Engineer: The target is UPF0235 protein BHW56_01470 from Alphaproteobacteria, or possibly one domain of it: MFYDTVAEGYVLRIRVTPNASKCGVSGTFSDSIGAVFLKISLISVPEKGKANQELIKYLAKTLHENKGSFSLLSGETDRCKKIFLQTAHSPETEEKLRQMEKMS

The starting antibody Fv, numbered sequentially along each chain, is: VH: EVQLVESGGDLVKPGGSLKLSCAASGFTISDYNMSWVRQTPDKRLEWVATISANGGFIYYPDTVKGRFTISRDNAKNTLYLQMSSLKSEDTAMYYCTRQPIVNGDDDDDREYWGQGTSVTVSS VL: NIMMTQSPSSLAVSAGEKVTMNCKSSQSVLESEKDLINRAWYQQKPGQSPKLLIYWASNRDSGVPDRFTGSGSGTDFTLTISSVQTEDLAVYYCHQSLPFKNWTFGGGTKLEIK

A model of the two together, with the target as the first chain:
Amino acid sequence: MFYDTVAEGYVLRIRVTPNASKCGVSGTFSDSIGAVFLKISLISVPEKGKANQELIKYLAKTLHENKGSFSLLSGETDRCKKIFLQTAHSPETEEKLRQMEKMS
Amino acid sequence: EVQLVESGGDLVKPGGSLKLSCAASGFTISDYNMSWVRQTPDKRLEWVATISANGGFIYYPDTVKGRFTISRDNAKNTLYLQMSSLKSEDTAMYYCTRQPIVNGDDDDDREYWGQGTSVTVSS
Amino acid sequence: NIMMTQSPSSLAVSAGEKVTMNCKSSQSVLESEKDLINRAWYQQKPGQSPKLLIYWASNRDSGVPDRFTGSGSGTDFTLTISSVQTEDLAVYYCHQSLPFKNWTFGGGTKLEIK
């Protein structure tokens, strides 16, 4: 799973591909220690902040969550990022997260 | 242009009540996490309250929990701090802050602070 | 309960000099919350409200000059100004938080320019 459940929401592991032709989920990626990332293609160039803003906007729209509920925890300049989603746990949100792994 | 304008600060007696307002312009208040932070006369900064963008999470430190209530009116684009059972220790400049979502050179989502409103609790 | 110790409490330097300020938190939070800790620095110029300089230990907020550098590991983090300018006269505060809660500020460092 590309996400972990934590006390006040979810921590997401995302690998971005900037400068793509379309914005969207493009599969999964596992790193050398077996951590699973959701791959997301972004139209934005890899300029400071632009790809991160597009990523948060995409996640907020896809998960039907407020963009203010998201925080970038790590990977500000890296393609591999950790993002905190602060939201009440719900089966609906977890189903949307699981369905995102199938969106390739 | 993003602006945060606090008002409602006053001189009040211990045990009294006061409601602070923070009028927001240039953005939609319910898209952001909003906080109150105060600066005491000795210049220390103290966090007072936070309301999450979705309104589902509200936090206070123990020093004000049970006495202060953060709230907002989305139609008026205004954040509030209702203060009760005021103590001399609550004397401070009260700032309204908008918390960032993602920081970077595109600054639509950066942190902002108002200019503050002064509260004095004195006999 | 996290306590922040900031040093020095004040310093005075000539324009062009390098300065370093330090902040030490009393302890890390729970293992599950370690990745959630935000470490920040704020600048407050005379008569102004605080302004964010550094977030997530080392990232400059928009418009912050390159001479401001944040760094840190574990419970210790620092702000360095590589070549102090006259407009840097301010009090600087370190800050640590979890997302949206448990905000703690250091006592401040007053920077004066000779």
């Amino acid at each position: 799973m590309f996400y972990d459940t934590v006390a006040e929401g979810y921590v997401l592991r995302i690998r971005v591909t900037p400068n793509a032709s379309k914005c969207g989920v493009s599969g999964t990626f596992s790193d050398s220690i077996g951590a699973v990332f959701l791959k997301i293609s972004l139209i934005s160039v890899p300029e400071k902040g632009k790809a991160n803003q597009e990523l948060i906007k995409y996640l907020a729209k896809t998960l039907h969550e407020n963009k203010g509920s998201f925080s970038l925890l790590s990977g500000e300049t890296d393609r591999c990022k950790k993002i905190f989603l602060q939201t009440a746990h719900s089966p609906e949100t977890e189903e949307k997260l699981r369905q995102m792994e199938k969106m390739s | 242009e993003v602006q945060l304008v606090e008002s409602g600060g006053d001189l009040v007696k211990p045990g009294g009540s006061l409601k602070l307002s923070c009028a927001a312009s240039g953005f939609t208040i319910s898209d952001y996490n909003m906080s109150w932070v105060r600066q005491t006369p000795d210049k220390r900064l103290e966090w007072v309250a936070t309301i999450s963008a979705n309104g589902g999470f509200i936090y206070y430190p123990d020093t004000v929990k049970g006495r202060f209530t953060i709230s907002r009116d989305n139609a008026k684009n205004t954040l509030y701090l209702q203060m009760s059972s005021l103590k001399s220790e609550d004397t401070a400049m009260y700032y309204c802050t908008r918390q960032p979502i993602v920081n970077g050179d595109d600054d639509d989502d950066r942190e902002y602070w108002g200019q503050g409103t002064s509260v004095t609790v004195s006999s | 309960n996290i306590m922040m110790t900031q040093s020095p409490s004040s310093l005075a330097v000539s324009a062009g000099e390098k300065v370093t300020m330090n902040c030490k938190s009393s302890q890390s939070v729970l293992e599950s919350e370690k990745d959630l800790i935000n470490r920040a620095w704020y600048q407050q110029k005379p008569g102004q409200s605080p302004k964010l300089l550094i977030y997530w230990a080392s990232n400059r907020d928009s418009g912050v000059p390159d001479r401001f550098t944040g760094s840190g590991s574990g419970t210790d983090f620092t702000l360095t100004i590589s070549s102090v300018q006259t407009e840097d006269l301010a009090v600087y505060y370190c800050h640590q938080s979890l997302p949206f809660k448990n905000w703690t500020f250091g006592g401040g460092t007053k920077l004066e320019i000779k």

How does it sit?

Analyst: The heavy chain meets target N66, K67 and G68, a neighboring helix, and E8, Q86 and T87. The light chain lies across strand residues L72, L73 and F84, with salt bridges to E8 and K82. All structures and binding effects here are computed, and none is experimentally tested.

Engineer: The first mutant is heavy D31H/F57K. D31 grazes target N66 through G68, while F57, in CDR-H2, packs against E8, Q86 and T87.

Analyst: A large predicted loss, with no reliable pose. Lysine lacks the ring's flat packing surface, but either mutation could be responsible.

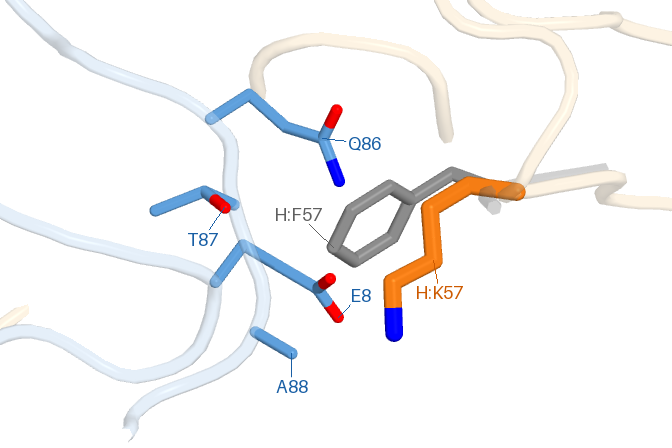
Heavy F57K near target E8, Q86 and T87, with the old side chain gray, the new one orange and target residues blue. These views use one predicted model apiece and draw its polar contacts as dashes; a bond that most other predictions lack is treated as absent in the text.

Engineer: What about heavy D108E with light K101R? D108 has no steady contact, and K101 forms a salt bridge with target E8.

Analyst: The pair is computed to be favorable and becomes the template. R101 keeps the bridge and also packs against E8, while E108 brushes Q53 and K67. Arginine's broader tip may help, though neither mutation is isolated.

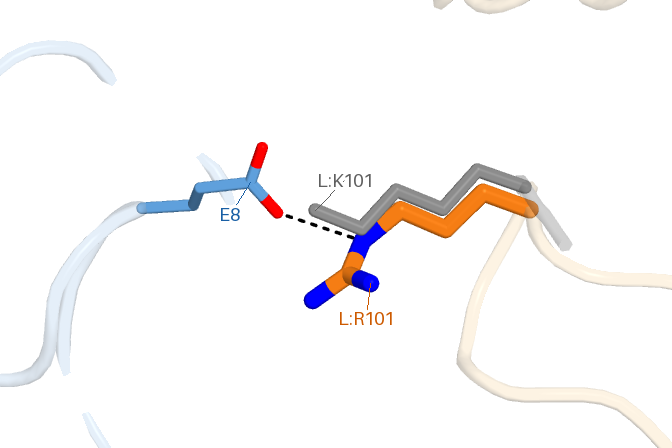
Light K101R beside target E8.

Engineer: Heavy F57R/D109N changes the ring against target E8, Q86 and T87, and the CDR-H3 aspartate paired with K67.

Analyst: The modelled interaction gets much weaker. R57 packs only on Q86, and neutral N109 loses the salt bridge. Both losses probably matter, despite a new hydrogen bond from heavy D105 to Q53.

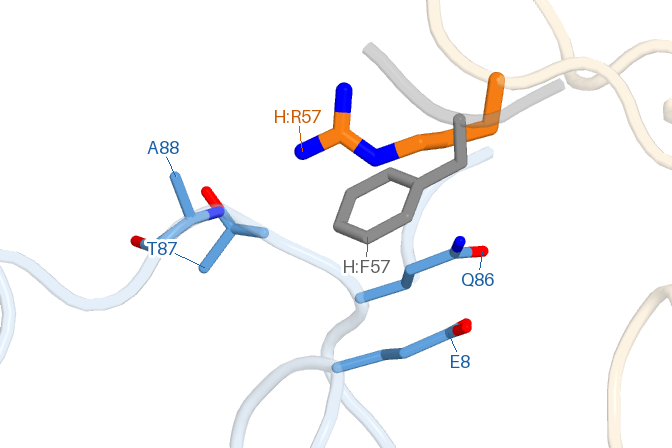
Heavy F57R near target E8, Q86 and T87.

Engineer: Take heavy D31L/Y59V with light L36D/F100P. D31 contacts target K67 and G68, Y59 hydrogen-bonds to E8 and Q86, L36 rests on L73, and F100 on F84 and Q86.

Analyst: It is far inferior by the score, and its placement is uncertain. Two rings disappear and a charge replaces a hydrophobic contact, all plausible costs.

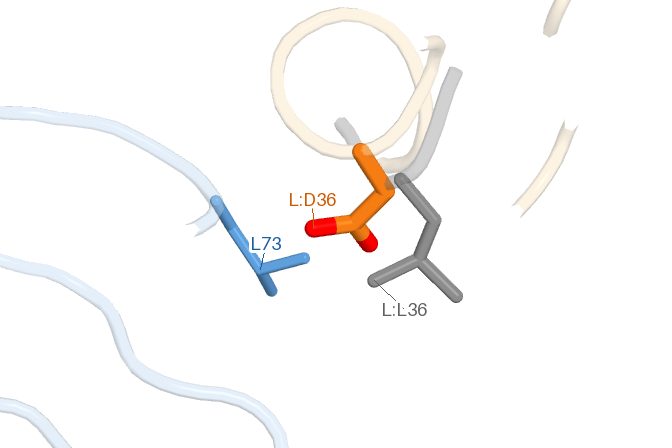
Light L36D near target L73, overlaid on the template's pose.

Engineer: And heavy N54Q/G104Y? N54 skims target S69, Q86 and T87, and G104 skims K48.

Analyst: Strongly unfavorable in the prediction, without a dependable pose. Such light contacts don't explain it; added bulk or lost glycine flexibility might.

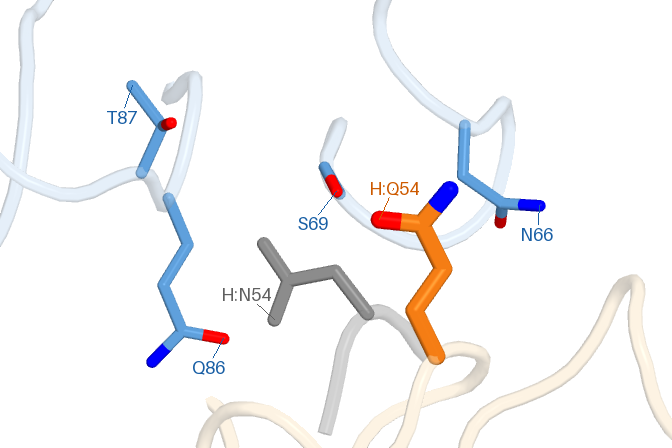
Heavy N54Q near target N66, S69, Q86 and T87.

Engineer: Light L98R alters a CDR-L3 residue with no steady target contact.

Analyst: A predicted gain, and the new template. R98 forms a salt bridge with target E8, packs on A7 and hydrogen-bonds to its backbone. A long, positive side chain apparently reaches an acidic loop that leucine leaves unused.

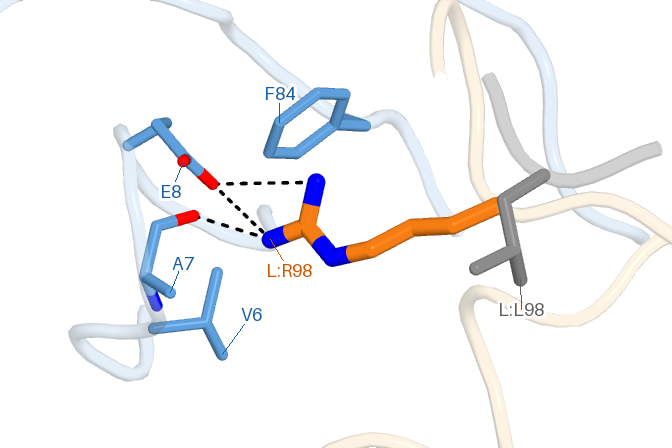
Light L98R beside target V6, A7 and E8.

Engineer: What does heavy N54S do? The asparagine only brushes target N66 and S69.

Analyst: The prediction is essentially unchanged, so the template stays. Serine brushes the same residues, suggesting the amide contributes little.

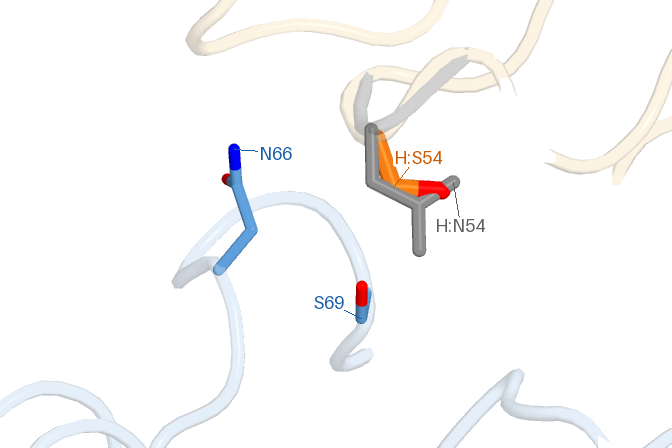
Heavy N54S near target N66 and S69.

Engineer: Light S32Y replaces a CDR-L1 serine that grazes target V6.

Analyst: The modelled interaction gets weaker. Tyrosine finds no steady contact, and light R98 loses its hold on A7. The larger ring may disturb the neighboring loop.

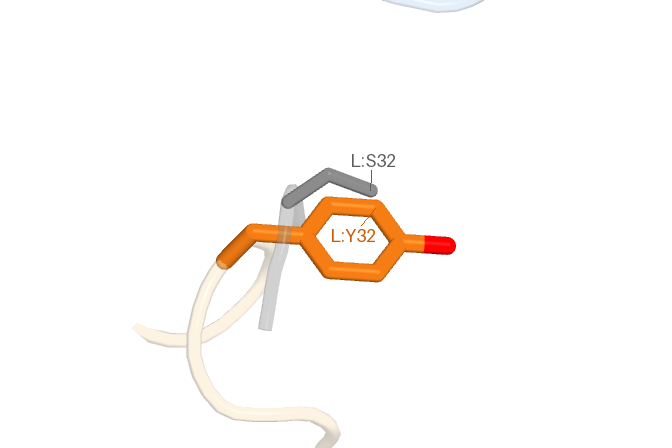
Light S32Y, with no target residue close enough to draw.

Engineer: Light F100Y adds a hydroxyl to the ring lying on target F84 and Q86.

Analyst: It is inferior by the score. Y100 keeps Q86 and hydrogen-bonds to S71, but leaves F84, while light R98 loses A7. The new bond seemingly cannot repay that packing.

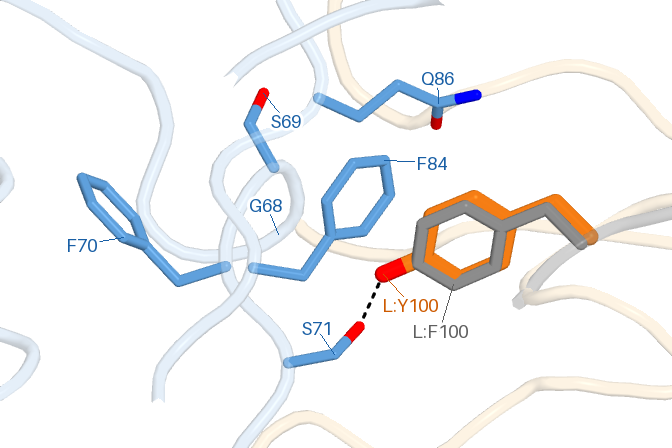
Light F100Y near target S71, F84 and Q86.

Engineer: Heavy F57Y makes the same change against target E8, Q86 and T87.

Analyst: A large predicted loss. Y57 hydrogen-bonds to the A88 backbone but gives up all that packing. Accommodating the hydroxyl probably displaces the ring, so being aromatic isn't sufficient.

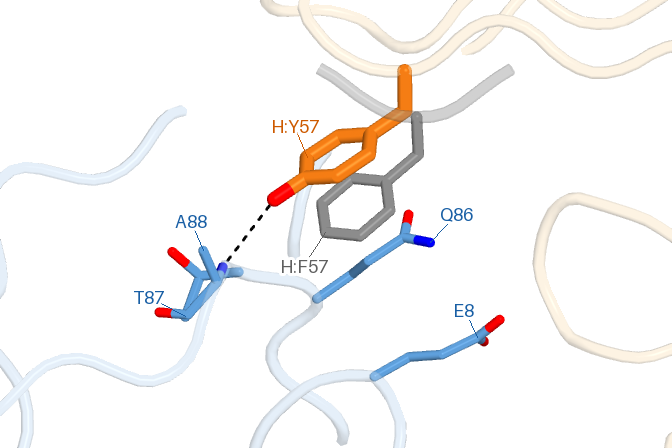
Heavy F57Y near target E8, Q86, T87 and A88.

Engineer: Consider heavy F57G/Y59F/D105E/D109V. F57 packs as before, Y59 hydrogen-bonds to target Q86, D105 has no steady partner, and D109 pairs with K67.

Analyst: It is computed to be very unfavorable, with no trustworthy arrangement. A ring, a hydroxyl and a paired charge vanish together, so their costs can't be separated.

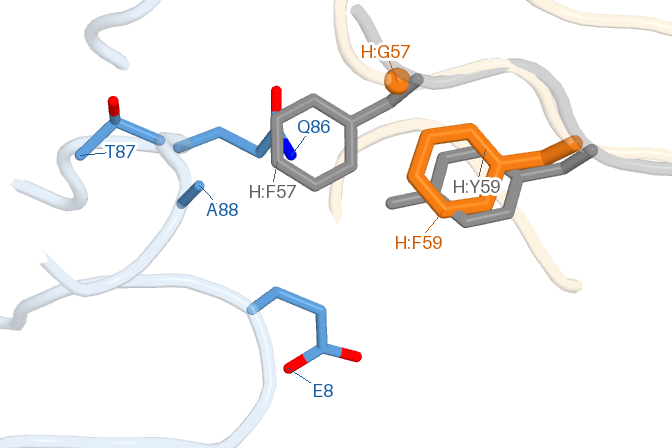
Heavy F57G/Y59F near target E8, Q86 and T87.

Engineer: Light F100M puts a flexible hydrophobic chain where the ring meets target F84 and Q86.

Analyst: The modelled interaction weakens. M100 retains only Q86, and light R98 stops packing on A7. Tyrosine also loses F84, so phenylalanine's particular fit likely matters.

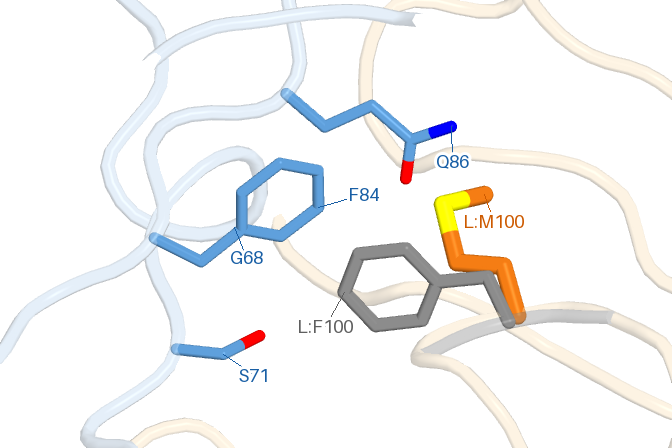
Light F100M near target F84 and Q86.

Engineer: How about heavy N54S/F57W/E111G with light R101S? N54 grazes target N66 and S69, F57 packs on E8, Q86 and T87, E111 has no steady contact, and R101 pairs with E8.

Analyst: This mutant is superior by the score and becomes the template. W57 keeps all three partners, and light P99 and F100 gain packing on S71. S101 gives up the salt bridge, evidently tolerable here. Tryptophan's broader face may help, but only N54S appears alone, where it is neutral.

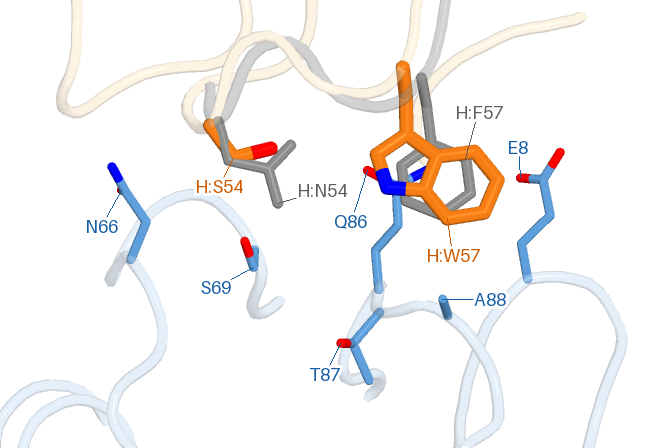
Heavy F57W/N54S near target E8, N66, Q86 and T87.

Engineer: Now heavy S52L/D106G with light D35E/W56Y. S52 skims target Q86, D106 hydrogen-bonds to and packs on Q53, D35 packs and pairs with K82, and W56 covers L73.

Analyst: The predicted loss is large. L52 packs on Q86 and E35 keeps the salt bridge, but G106 releases Q53 and Y56 merely grazes L73. Heavy D31 and Y32 also lose K67. Together these losses probably outweigh the added packing.

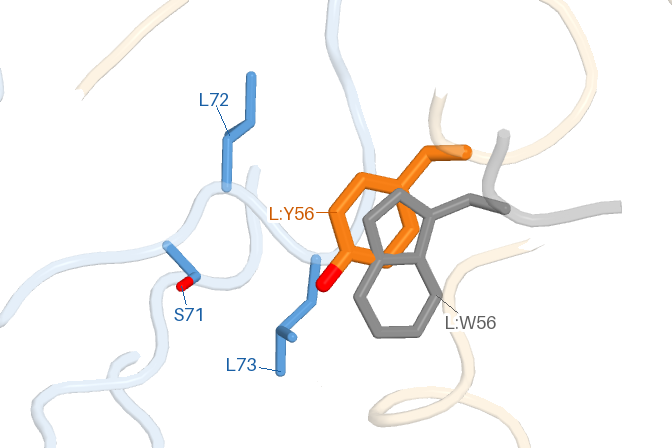
Light W56Y near target S71, L72 and L73.

Engineer: Heavy I101R changes the CDR-H3 residue nestled against target K67 and G68.

Analyst: The modelled interaction becomes far weaker. Arginine brings positive charge close to K67, and heavy D31 and Y32 lose their contacts with that lysine. Repulsion and lost packing are the likely causes.

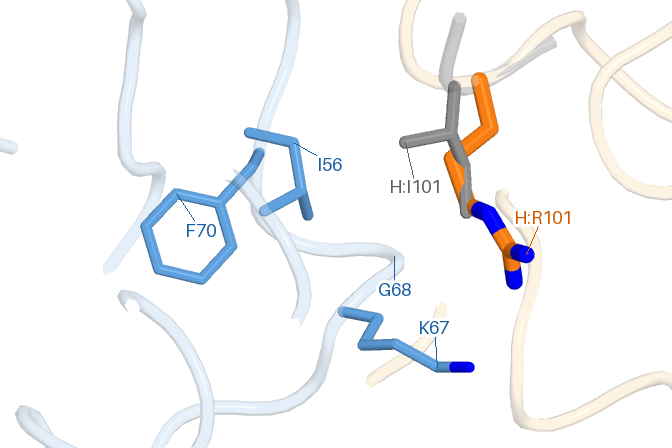
Heavy I101R near target K67 and G68.

Engineer: And heavy A53G/Y59D/D106E/E108D? A53 packs on target G68, Y59 bonds to E8 and Q86, D106 bonds to Q53, and E108 brushes Q53.

Analyst: Far inferior by the score, with the pose unresolved. Aspartate at 59 could repel E8, though the other mutations may contribute.

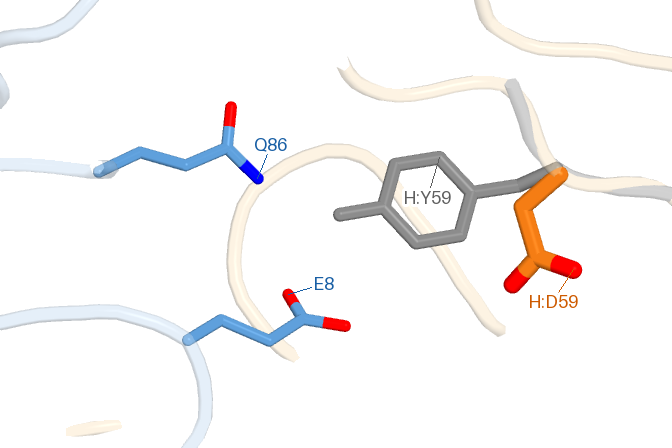
Heavy Y59D near target E8 and Q86, overlaid on the template's pose.

Engineer: Which design is best overall?

Analyst: The one carrying heavy N54S/F57W/D108E/E111G and light L98R/K101S, far superior to the start by the score and with a confidently predicted interface: VH: EVQLVESGGDLVKPGGSLKLSCAASGFTISDYNMSWVRQTPDKRLEWVATISASGGWIYYPDTVKGRFTISRDNAKNTLYLQMSSLKSEDTAMYYCTRQPIVNGDDDEDRGYWGQGTSVTVSS VL: NIMMTQSPSSLAVSAGEKVTMNCKSSQSVLESEKDLINRAWYQQKPGQSPKLLIYWASNRDSGVPDRFTGSGSGTDFTLTISSVQTEDLAVYYCHQSRPFSNWTFGGGTKLEIK

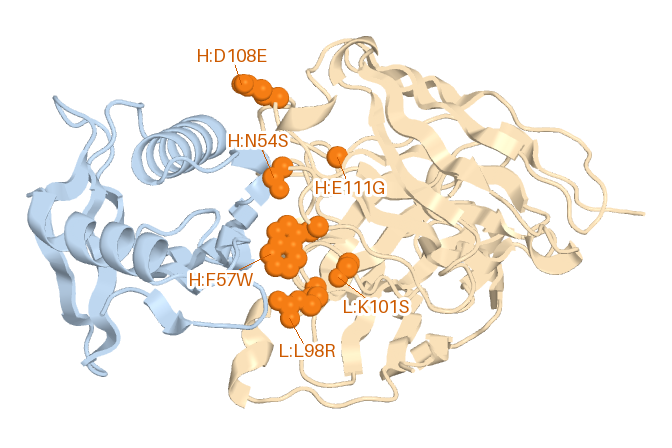
The final complex, with the target pale blue, the binder pale orange and side chains differing from the start as orange spheres.

Engineer: What does this target want from a binder?

Analyst: The predictions favor tryptophan or phenylalanine at heavy 57 against target E8, Q86 and T87, phenylalanine at light 100 against F84, and arginine at light 98 reaching the A7 and E8 loop. Around target K67, they favor hydrophobic heavy I101, with D31, Y32 and acidic D109 nearby.

The best model also keeps hydrogen bonds from heavy Y59 and D106, light L36 and W56 on target L73, and light D35 paired with K82. These, like heavy D31 and D109, change only in combinations, so their individual importance is less certain.

The predictions argue against positive charge beside target K67, tyrosine at light 32, and trading ring packing for a hydroxyl's hydrogen bond at heavy 57 or light 100.